The target is the mycothiol-dependent maleylpyruvate isomerase metal-binding domain-containing protein.

Target sequence: MSSLARAERARLSGLLSAAGPDRPTLCAGWLTRDLVAHLVVREGRPDAAAGIRIRLLAGWTRRVQDRTAQRPYDRLVKSFRSGPPALSPFNLPGVDEAANLLEYFVHAEDVRRAVPFEPEPVAPELAETLWRRVPMAARFGETRPPVSLRLVRPDDREVTVRRHDRPVVTVTGEPGELVLFLFGRGAKAAVTVQGEPAAVAELAEVLPLPED

Starting nanobody, with each chain numbered sequentially: QVQLVESGGGSVQAGGSLRLSCAASGSTSSIYAMGWFRQAPGKEREGVAALNTRSGSTYYADSVKGRFTVSLDNAKNTVYLQMNSLKPEDTALYYCAALDIDISYLLDEYAYQYWGQGTQVTVSA

A model of the two together, with the target as the first chain:
């Protein structure tokens, strides 16, 4: 298991602990207690975790998460900090890193950026790992962007996700900011977006753009 | 729902050649690229060669340029890796992978969704 995923779990746990149960997050309708309940359920309740992706099970997932959120907050944070249960699919080598690193990174920023926040540098090892996950992040969107995306980092390395015969919109930012944009947190992401106005407007229908 | 089956691995002396095959089956219409990756003992898995199945464009790691050739037989949904002038440092477990999005960089293992079980290539000095 990668030390990066463990470090991000610890960072998210610390942010949740410091924030307390009733702080807003960037996840609409979720306070910090709802977010930690989601994390605990995701890792410890496979029956409820399935409803994150399966509509017929979403009511069950919400019910389990709502009940979990009623537990004492400090115990929920401690449970999450301790790591996935031994039999959880999230304890498999490689699976834990691939599924969890992006999840923990994005949710840590959901806590931080819901209130005024200071820029926080991303360590080079994490930045490179997040960069290598940009293609995976581009696939996680429920609606694939209706335009081609050219994703550019400050050192001019880039990845283009092509949509056949569609105009290109360029999104420039640090790897972590690009990941946040691709996961729908673009309103609070430090990225710049350039392209034909109609193409940018189409993109904005599915991925929030930075607020200026 | 793509299955990948590799074949053609084996042992060869340095300077020799091998040809790996990877047959794709299932929902193959979703595939935009197929690639070869390798992992030597004690090392991270690395991209070797890849091909965009729509444009035919090919991509190679610097360490194999001029020696390895990737090609596609569309009729059989099969990608090949012709490996010539093999060196002991080419010894590795070789994996076939398939990619279901159209991206500009095809040697990144984390872009690939479907993977074969791997076939061993051993190059003796």
């Amino acid at each position: 298991m990668s030390s990066l995923a463990r470090a991000e779990r610890a960072r998210l746990s610390g942010l949740l602990s410091a924030a307390g149960p009733d702080r807003p997050t960037l996840c609409a309708g979720w306070l910090t207690r709802d977010l930690v309940a989601h994390l605990v359920v995701r890792e410890g309740r496979p029956d409820a975790a399935a409803g994150i992706r399966i509509r017929l099970l979403a009511g069950w997932t919400r019910r389990v998460q709502d009940r979990t959120a009623q537990r004492p907050y400090d115990r929920l944070v401690k449970s999450f900090r301790s790591g996935p249960p031994a039999l959880s699919p999230f304890n498999l080598p490689g699976v834990d890193e691939a599924a969890n690193l992006l999840e923990y990174f994005v949710h840590a920023e959901d806590v931080r950026r819901a209130v005024p926040f200071e820029p926080e540098p991303v360590a080079p090892e994490l930045a490179e790992t997040l960069w290598r996950r940009v293609p995976m992040a581009a696939r996680f969107g429920e609606t694939r962007p209706p335009v081609s995306l050219r994703l550019v980092r400050p050192d001019d390395r880039e990845v283009t996700v092509r949509r056949h015969d569609r105009p290109v919109v360029t999104v420039t930012g640090e790897p972590g900011e690009l990941v946040l944009f691709l996961f729908g947190r673009g309103a609070k992401a430090a990225v710049t977006v350039q392209g034909e106005p109609a193409a940018v407007a189409e993109l904005a229908e599915v991925l929030p753009l930075p607020e200026d | 729902q793509v299955q990948l089956v590799e074949s053609g691995g084996g042992s060869v002396q340095a300077g020799g050649s091998l040809r790996l095959s990877c047959a794709a089956s299932g929902s193959t219409s979703s595939i935009y690229a197929m690639g070869w990756f390798r992992q030597a003992p004690g090392k991270e898995r690395e991209g070797v060669a890849a091909l965009n199945t729509r444009s035919g464009s090919t991509y190679y790691a610097d360490s194999v340029k001029g020696r390895f050739t990737v090609s596609l037989d569309n009729a059989k949904n099969t990608v090949y890796l012709q490996m010539n002038s093999l060196k002991p440092e080419d010894t590795a477990l070789y994996y076939c992978a398939a990619l279901d999005i159209d991206i500009s960089y095809l040697l990144d293992e984390y872009a690939y969704q479907y993977w074969g079980q791997g076939t061993q290539v051993t190059v003796s000095a």

Every structure below, and every gain, loss or lack of change in binding, is computed rather than measured.

The binder is first modified by S104→I, and its predicted affinity falls. S104, in the CDR3 loop, lies against target strand residue T160, pairing with it backbone to backbone and hydrogen bonding to its main chain through the serine hydroxyl. The mutant cannot be placed reliably, but isoleucine's lack of a hydroxyl is a plausible cause. The starting design remains the incumbent.

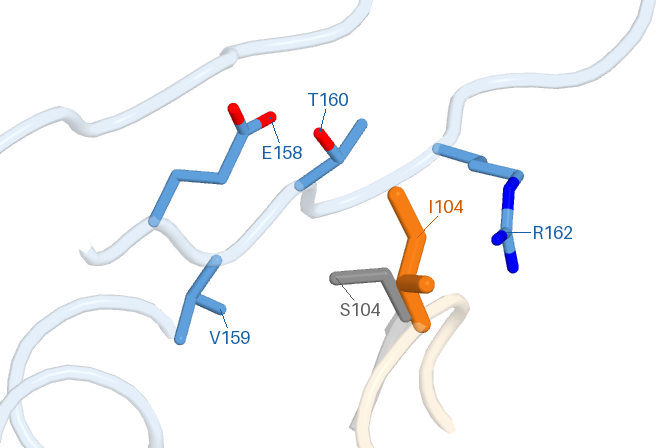
S104→I overlaid on the earlier pose near target V159 and T160, with the old side chain gray, the new one orange and target residues blue. In every panel, a dashed line is a polar contact in that particular model; the description keeps to bonds found in a majority of the models.

Consider D102→S with S104→G. The pair hurts predicted binding. Binder D102 has a salt bridge, packing and a backbone hydrogen bond with target R162. The mutant's position is uncertain, but serine lacks the charge for that bridge, and glycine has no side chain to offer target T160. Either loss could matter.

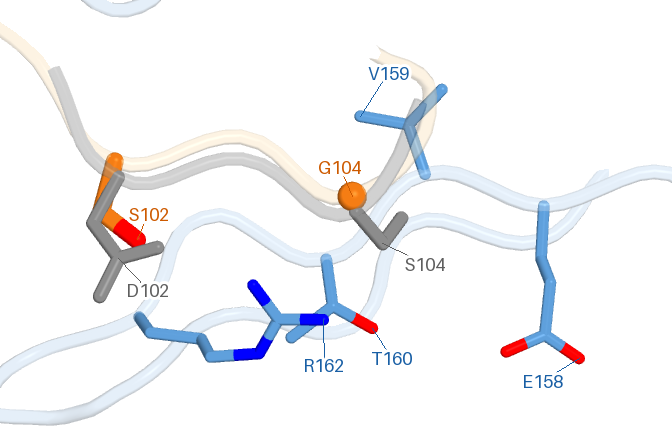
D102→S and S104→G overlaid on the earlier pose near target T160 and R162.

For S104→Y with Y110→F, modelled affinity worsens. Binder Y110, also in CDR3, rests against target helix residues R132 and R133. Phenylalanine keeps the ring without its hydroxyl, while tyrosine adds considerable bulk at 104. No dependable complex emerges, and the effects cannot be separated.

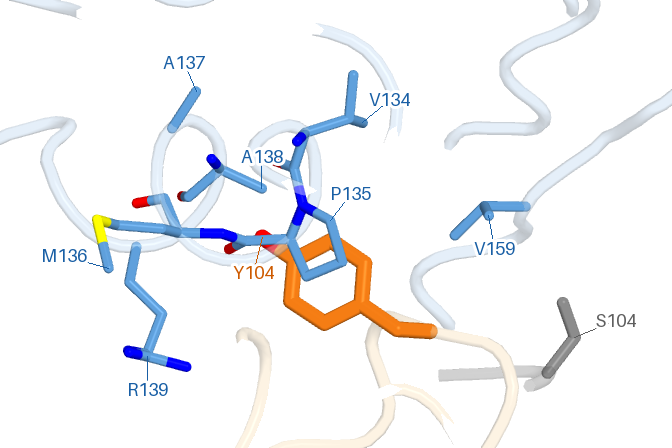
S104→Y overlaid on the earlier pose, with target P135, R139 and V159.

With L99→I and I103→V in CDR3, expected affinity falls. Binder L99 only grazes target R139, whereas I103 contacts target P135 and V161 and hydrogen bonds to R162 through its backbone. The shorter valine may fill the space between helix and strand less well, although the mutant's placement is unresolved.

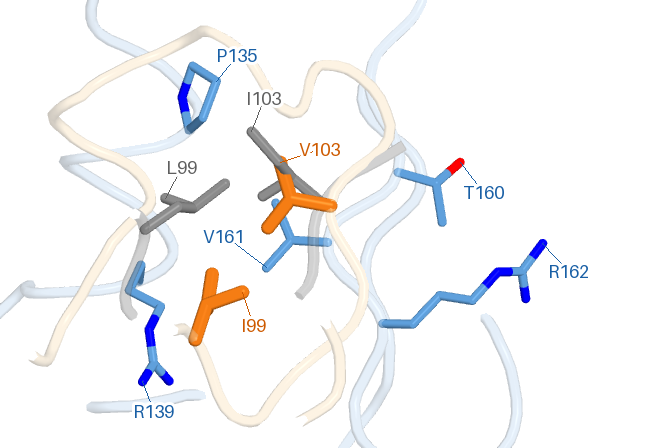
L99→I and I103→V, with target P135, R139 and V161.

Next is D108→S in CDR3. It helps predicted binding. Both side chains make only marginal contact with target R132 and P135. Elsewhere, binder Y110 gains a backbone hydrogen bond with target M136, and binder A111 loses its packing against P135. The local contacts do not explain the gain, which may reflect a shift of the loop. This mutant becomes the incumbent.

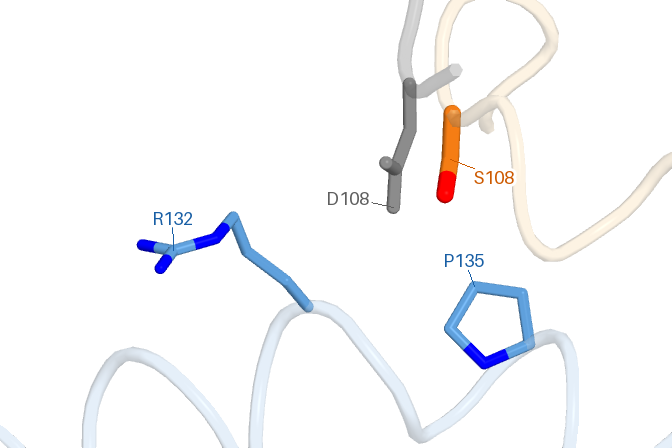
D108→S, with target R132 and P135.

For I101→E with S104→G, computed affinity worsens sharply. Binder I101 leans on target R139, and S104 bonds to target T160. Glutamate could in principle pair with arginine, but the mutant has no trustworthy binding geometry. Losing nonpolar packing, losing the serine hydroxyl or loosening the backbone could each contribute.

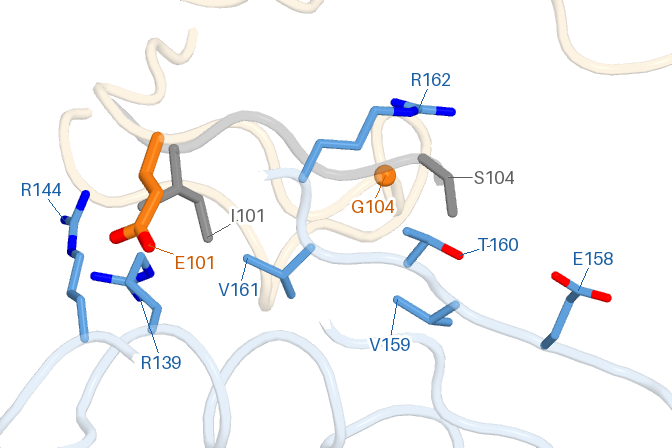
I101→E and S104→G overlaid on the earlier pose near target R139 and T160.

When the binder takes I103→F and Q113→D, its predicted affinity falls steeply. In the incumbent, I103 nestles against target P135, V159 and V161, while CDR3 residue Q113 brushes target R139. A phenyl ring may be too large for that hydrophobic site, but the mutant is not reliably positioned and the aspartate may share responsibility.

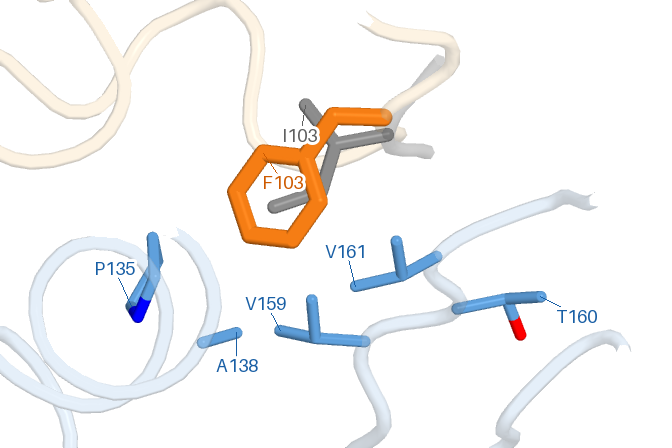
I103→F overlaid on the earlier pose near target P135, V159 and V161.

Consider Y105→K with S108→G. These CDR3 substitutions greatly hurt modelled binding and leave the complex poorly defined. Binder Y105 has no persistent target contact, and S108 scarcely reaches target R132 and P135, so direct contacts do not explain the loss. Removing an aromatic ring and adding a flexible glycine may disturb the loop's shape.

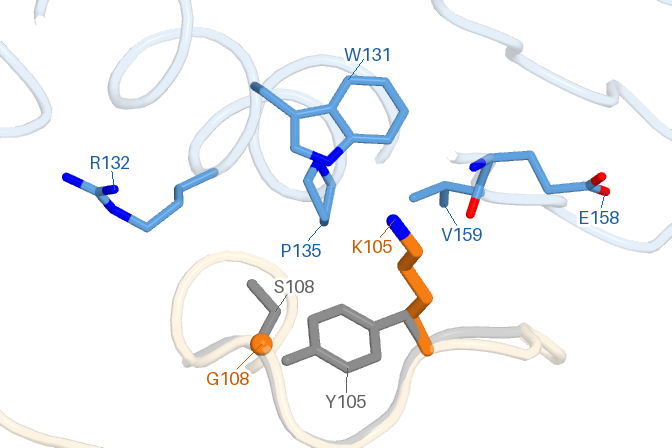
Y105→K and S108→G overlaid on the earlier pose near target W131, R132 and P135.

For D100→E with D102→V, expected affinity is much worse. Binder D100 and D102 form salt bridges with target R144 and R162, respectively. Glutamate keeps its charge on a longer side chain, and valine has none. Disrupted charge pairing is a reasonable inference, though there is no credible mutant complex to support it.

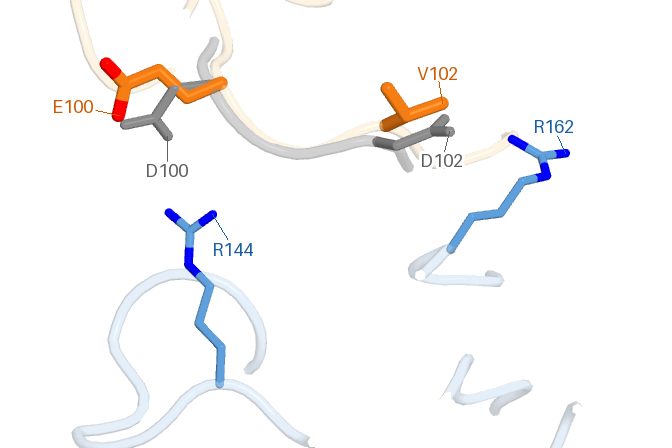
D100→E and D102→V overlaid on the earlier pose near target R144 and R162.

The binder is next modified by A111→S in CDR3, and its predicted affinity holds about steady. The backbone of A111 hydrogen bonds to target R139, whereas serine only skims P135 and R139. Binder Y110 also loses packing against target A98. These losses carry no evident net cost, and the incumbent keeps alanine.

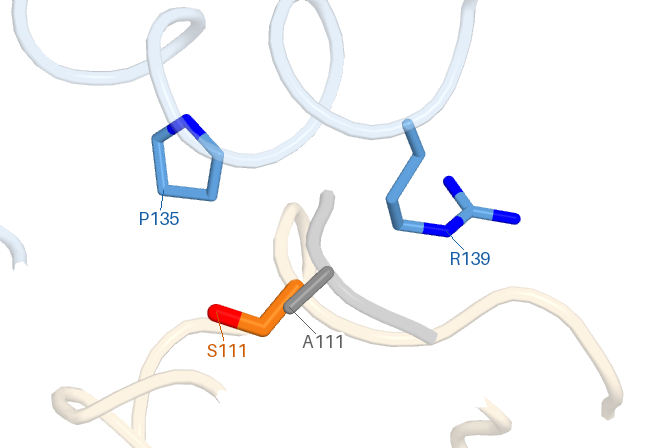
A111→S, with target P135 and R139.

Next are L99→S and S104→D. Together they greatly help predicted binding. Binder position 99 has no lasting target contact before or after. D104 preserves serine's hydrogen bonds and packing with target T160 and also packs against V159. Elsewhere, binder D100 gains a salt bridge with target R139, and binder Y105 settles onto target R132 and P135. The hydrogen bonds from binder Y110 to target M136 and from binder A111 to target R139 disappear.

Aspartate may suit the strand edge because it is short and polar, like serine, but S99 could also help by letting the loop rearrange. Both substitutions are carried forward.

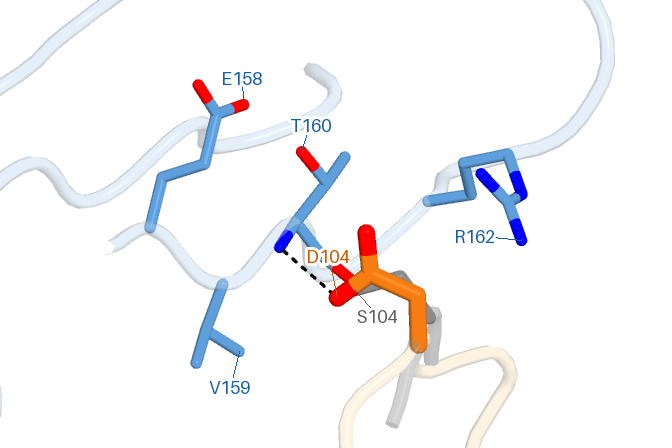
S104→D, with target V159, T160 and R162.

For I101→D with I103→L, computed affinity worsens markedly. The binder's isoleucines supply nonpolar packing, I101 against target R139 and I103 against target P135, V159 and V161. Aspartate offers less hydrophobic surface, and leucine branches at a different carbon. Either might spoil the fit, but the mutant's arrangement is uncertain.

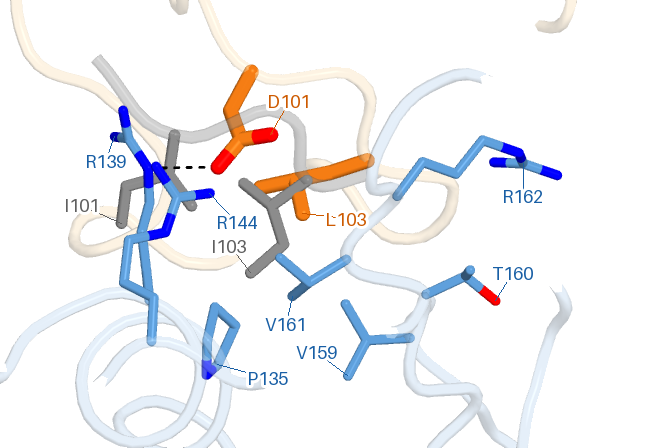
I101→D and I103→L, with target P135, R139, V159 and V161.

With I103→L and Y105→I, the binder's modelled affinity falls. L103 retains target P135 and V161 and makes a backbone hydrogen bond to R162, but loses V159. The incumbent's Y105 spans target W131, R132, P135 and V159, while isoleucine reaches only P135 and V159. Binder S108 also loses its hydrogen bond to target R132, and binder A111 its packing against P135. Hydrophobicity alone appears insufficient without the matching shape.

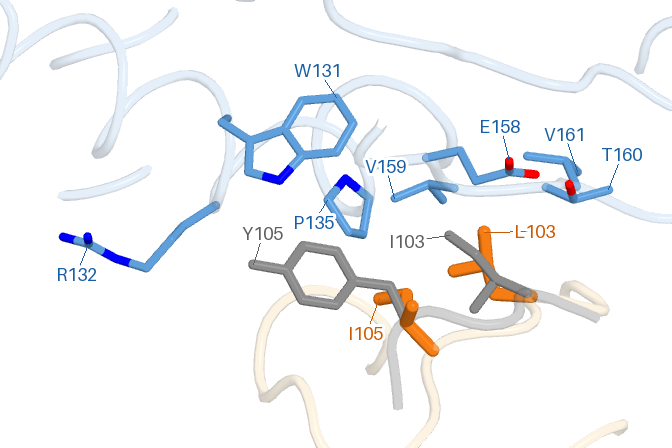
I103→L and Y105→I, with target W131, R132, P135, V159 and V161.

Consider I103→L with S108→I. The pair severely hurts expected binding, and no reliable placement results. In the incumbent, S108 hydrogen bonds to the backbone of target R132, which an isoleucine side chain cannot do. Leucine may again fit poorly against target P135, V159 and V161, although it is never tested alone.

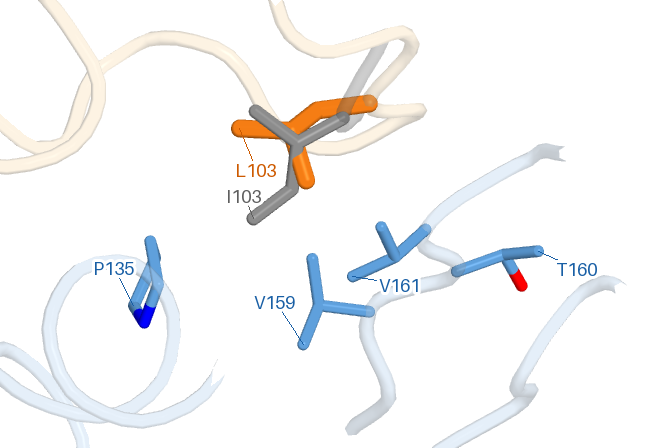
I103→L, with target P135, V159 and V161.

For A33→G with S108→N, predicted affinity improves. Binder position 33, in CDR1, makes no sustained target contact with either residue. N108 keeps the hydrogen bond to the backbone of target R132, its amide presumably standing in for serine's hydroxyl. The unchanged contacts do not explain the gain, and neither substitution can be credited alone. Both enter the incumbent.

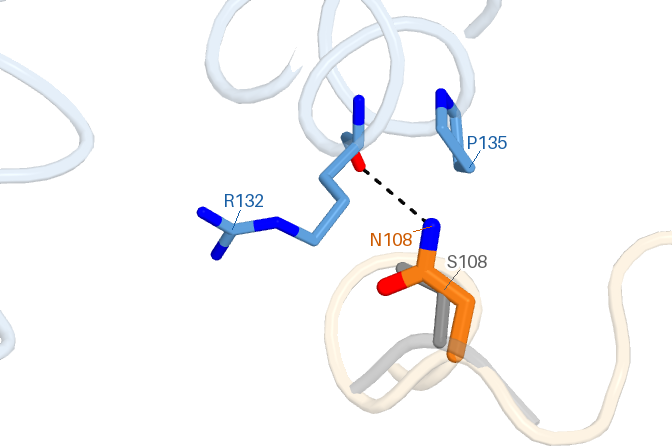
S108→N, with target R132 and P135.

The best design overall carries A33→G, L99→S, S104→D and D108→N. It has a confidently modelled interface and is predicted to bind far better than the starting nanobody.

Final sequence: QVQLVESGGGSVQAGGSLRLSCAASGSTSSIYGMGWFRQAPGKEREGVAALNTRSGSTYYADSVKGRFTVSLDNAKNTVYLQMNSLKPEDTALYYCAASDIDIDYLLNEYAYQYWGQGTQVTVSA

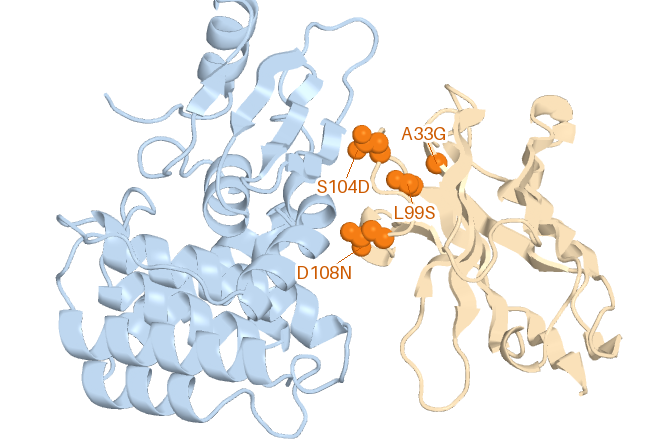
The whole final complex, with the target pale blue, the binder pale orange and side chains that differ from the start as orange spheres.

The predictions favor a CDR3 that covers the hydrophobic patch formed by target P135, V159 and V161 while engaging the surrounding arginines. At its center, they favor isoleucine at binder position 103 and tyrosine at 105, which also reaches target W131 and R132. Along the target strand and adjoining loop, they favor a short polar residue at 104, with aspartate bonding to T160 in the best design, and D102 paired with the backbone of R162, although the earlier salt bridge there is absent from the final model.

Binder D100 supplies a negative charge for target R139, against which binder I101 and Q113 pack. Beside the target helix, a neutral hydrogen-bonding residue, asparagine or serine, is favored at binder position 108. The binder's aromatic Y110 covers target A98, R133 and M136, and position 111 accepts alanine or serine. Small residues at binder positions 33 and 99 accompany predicted gains without steady target contact.

The predictions disfavor isoleucine at 104. With less certainty, because the substitutions come in pairs, they also argue against glycine or tyrosine at 104, acidic residues at 101, glycine or isoleucine at 108, and replacing D102, I103 or Y105.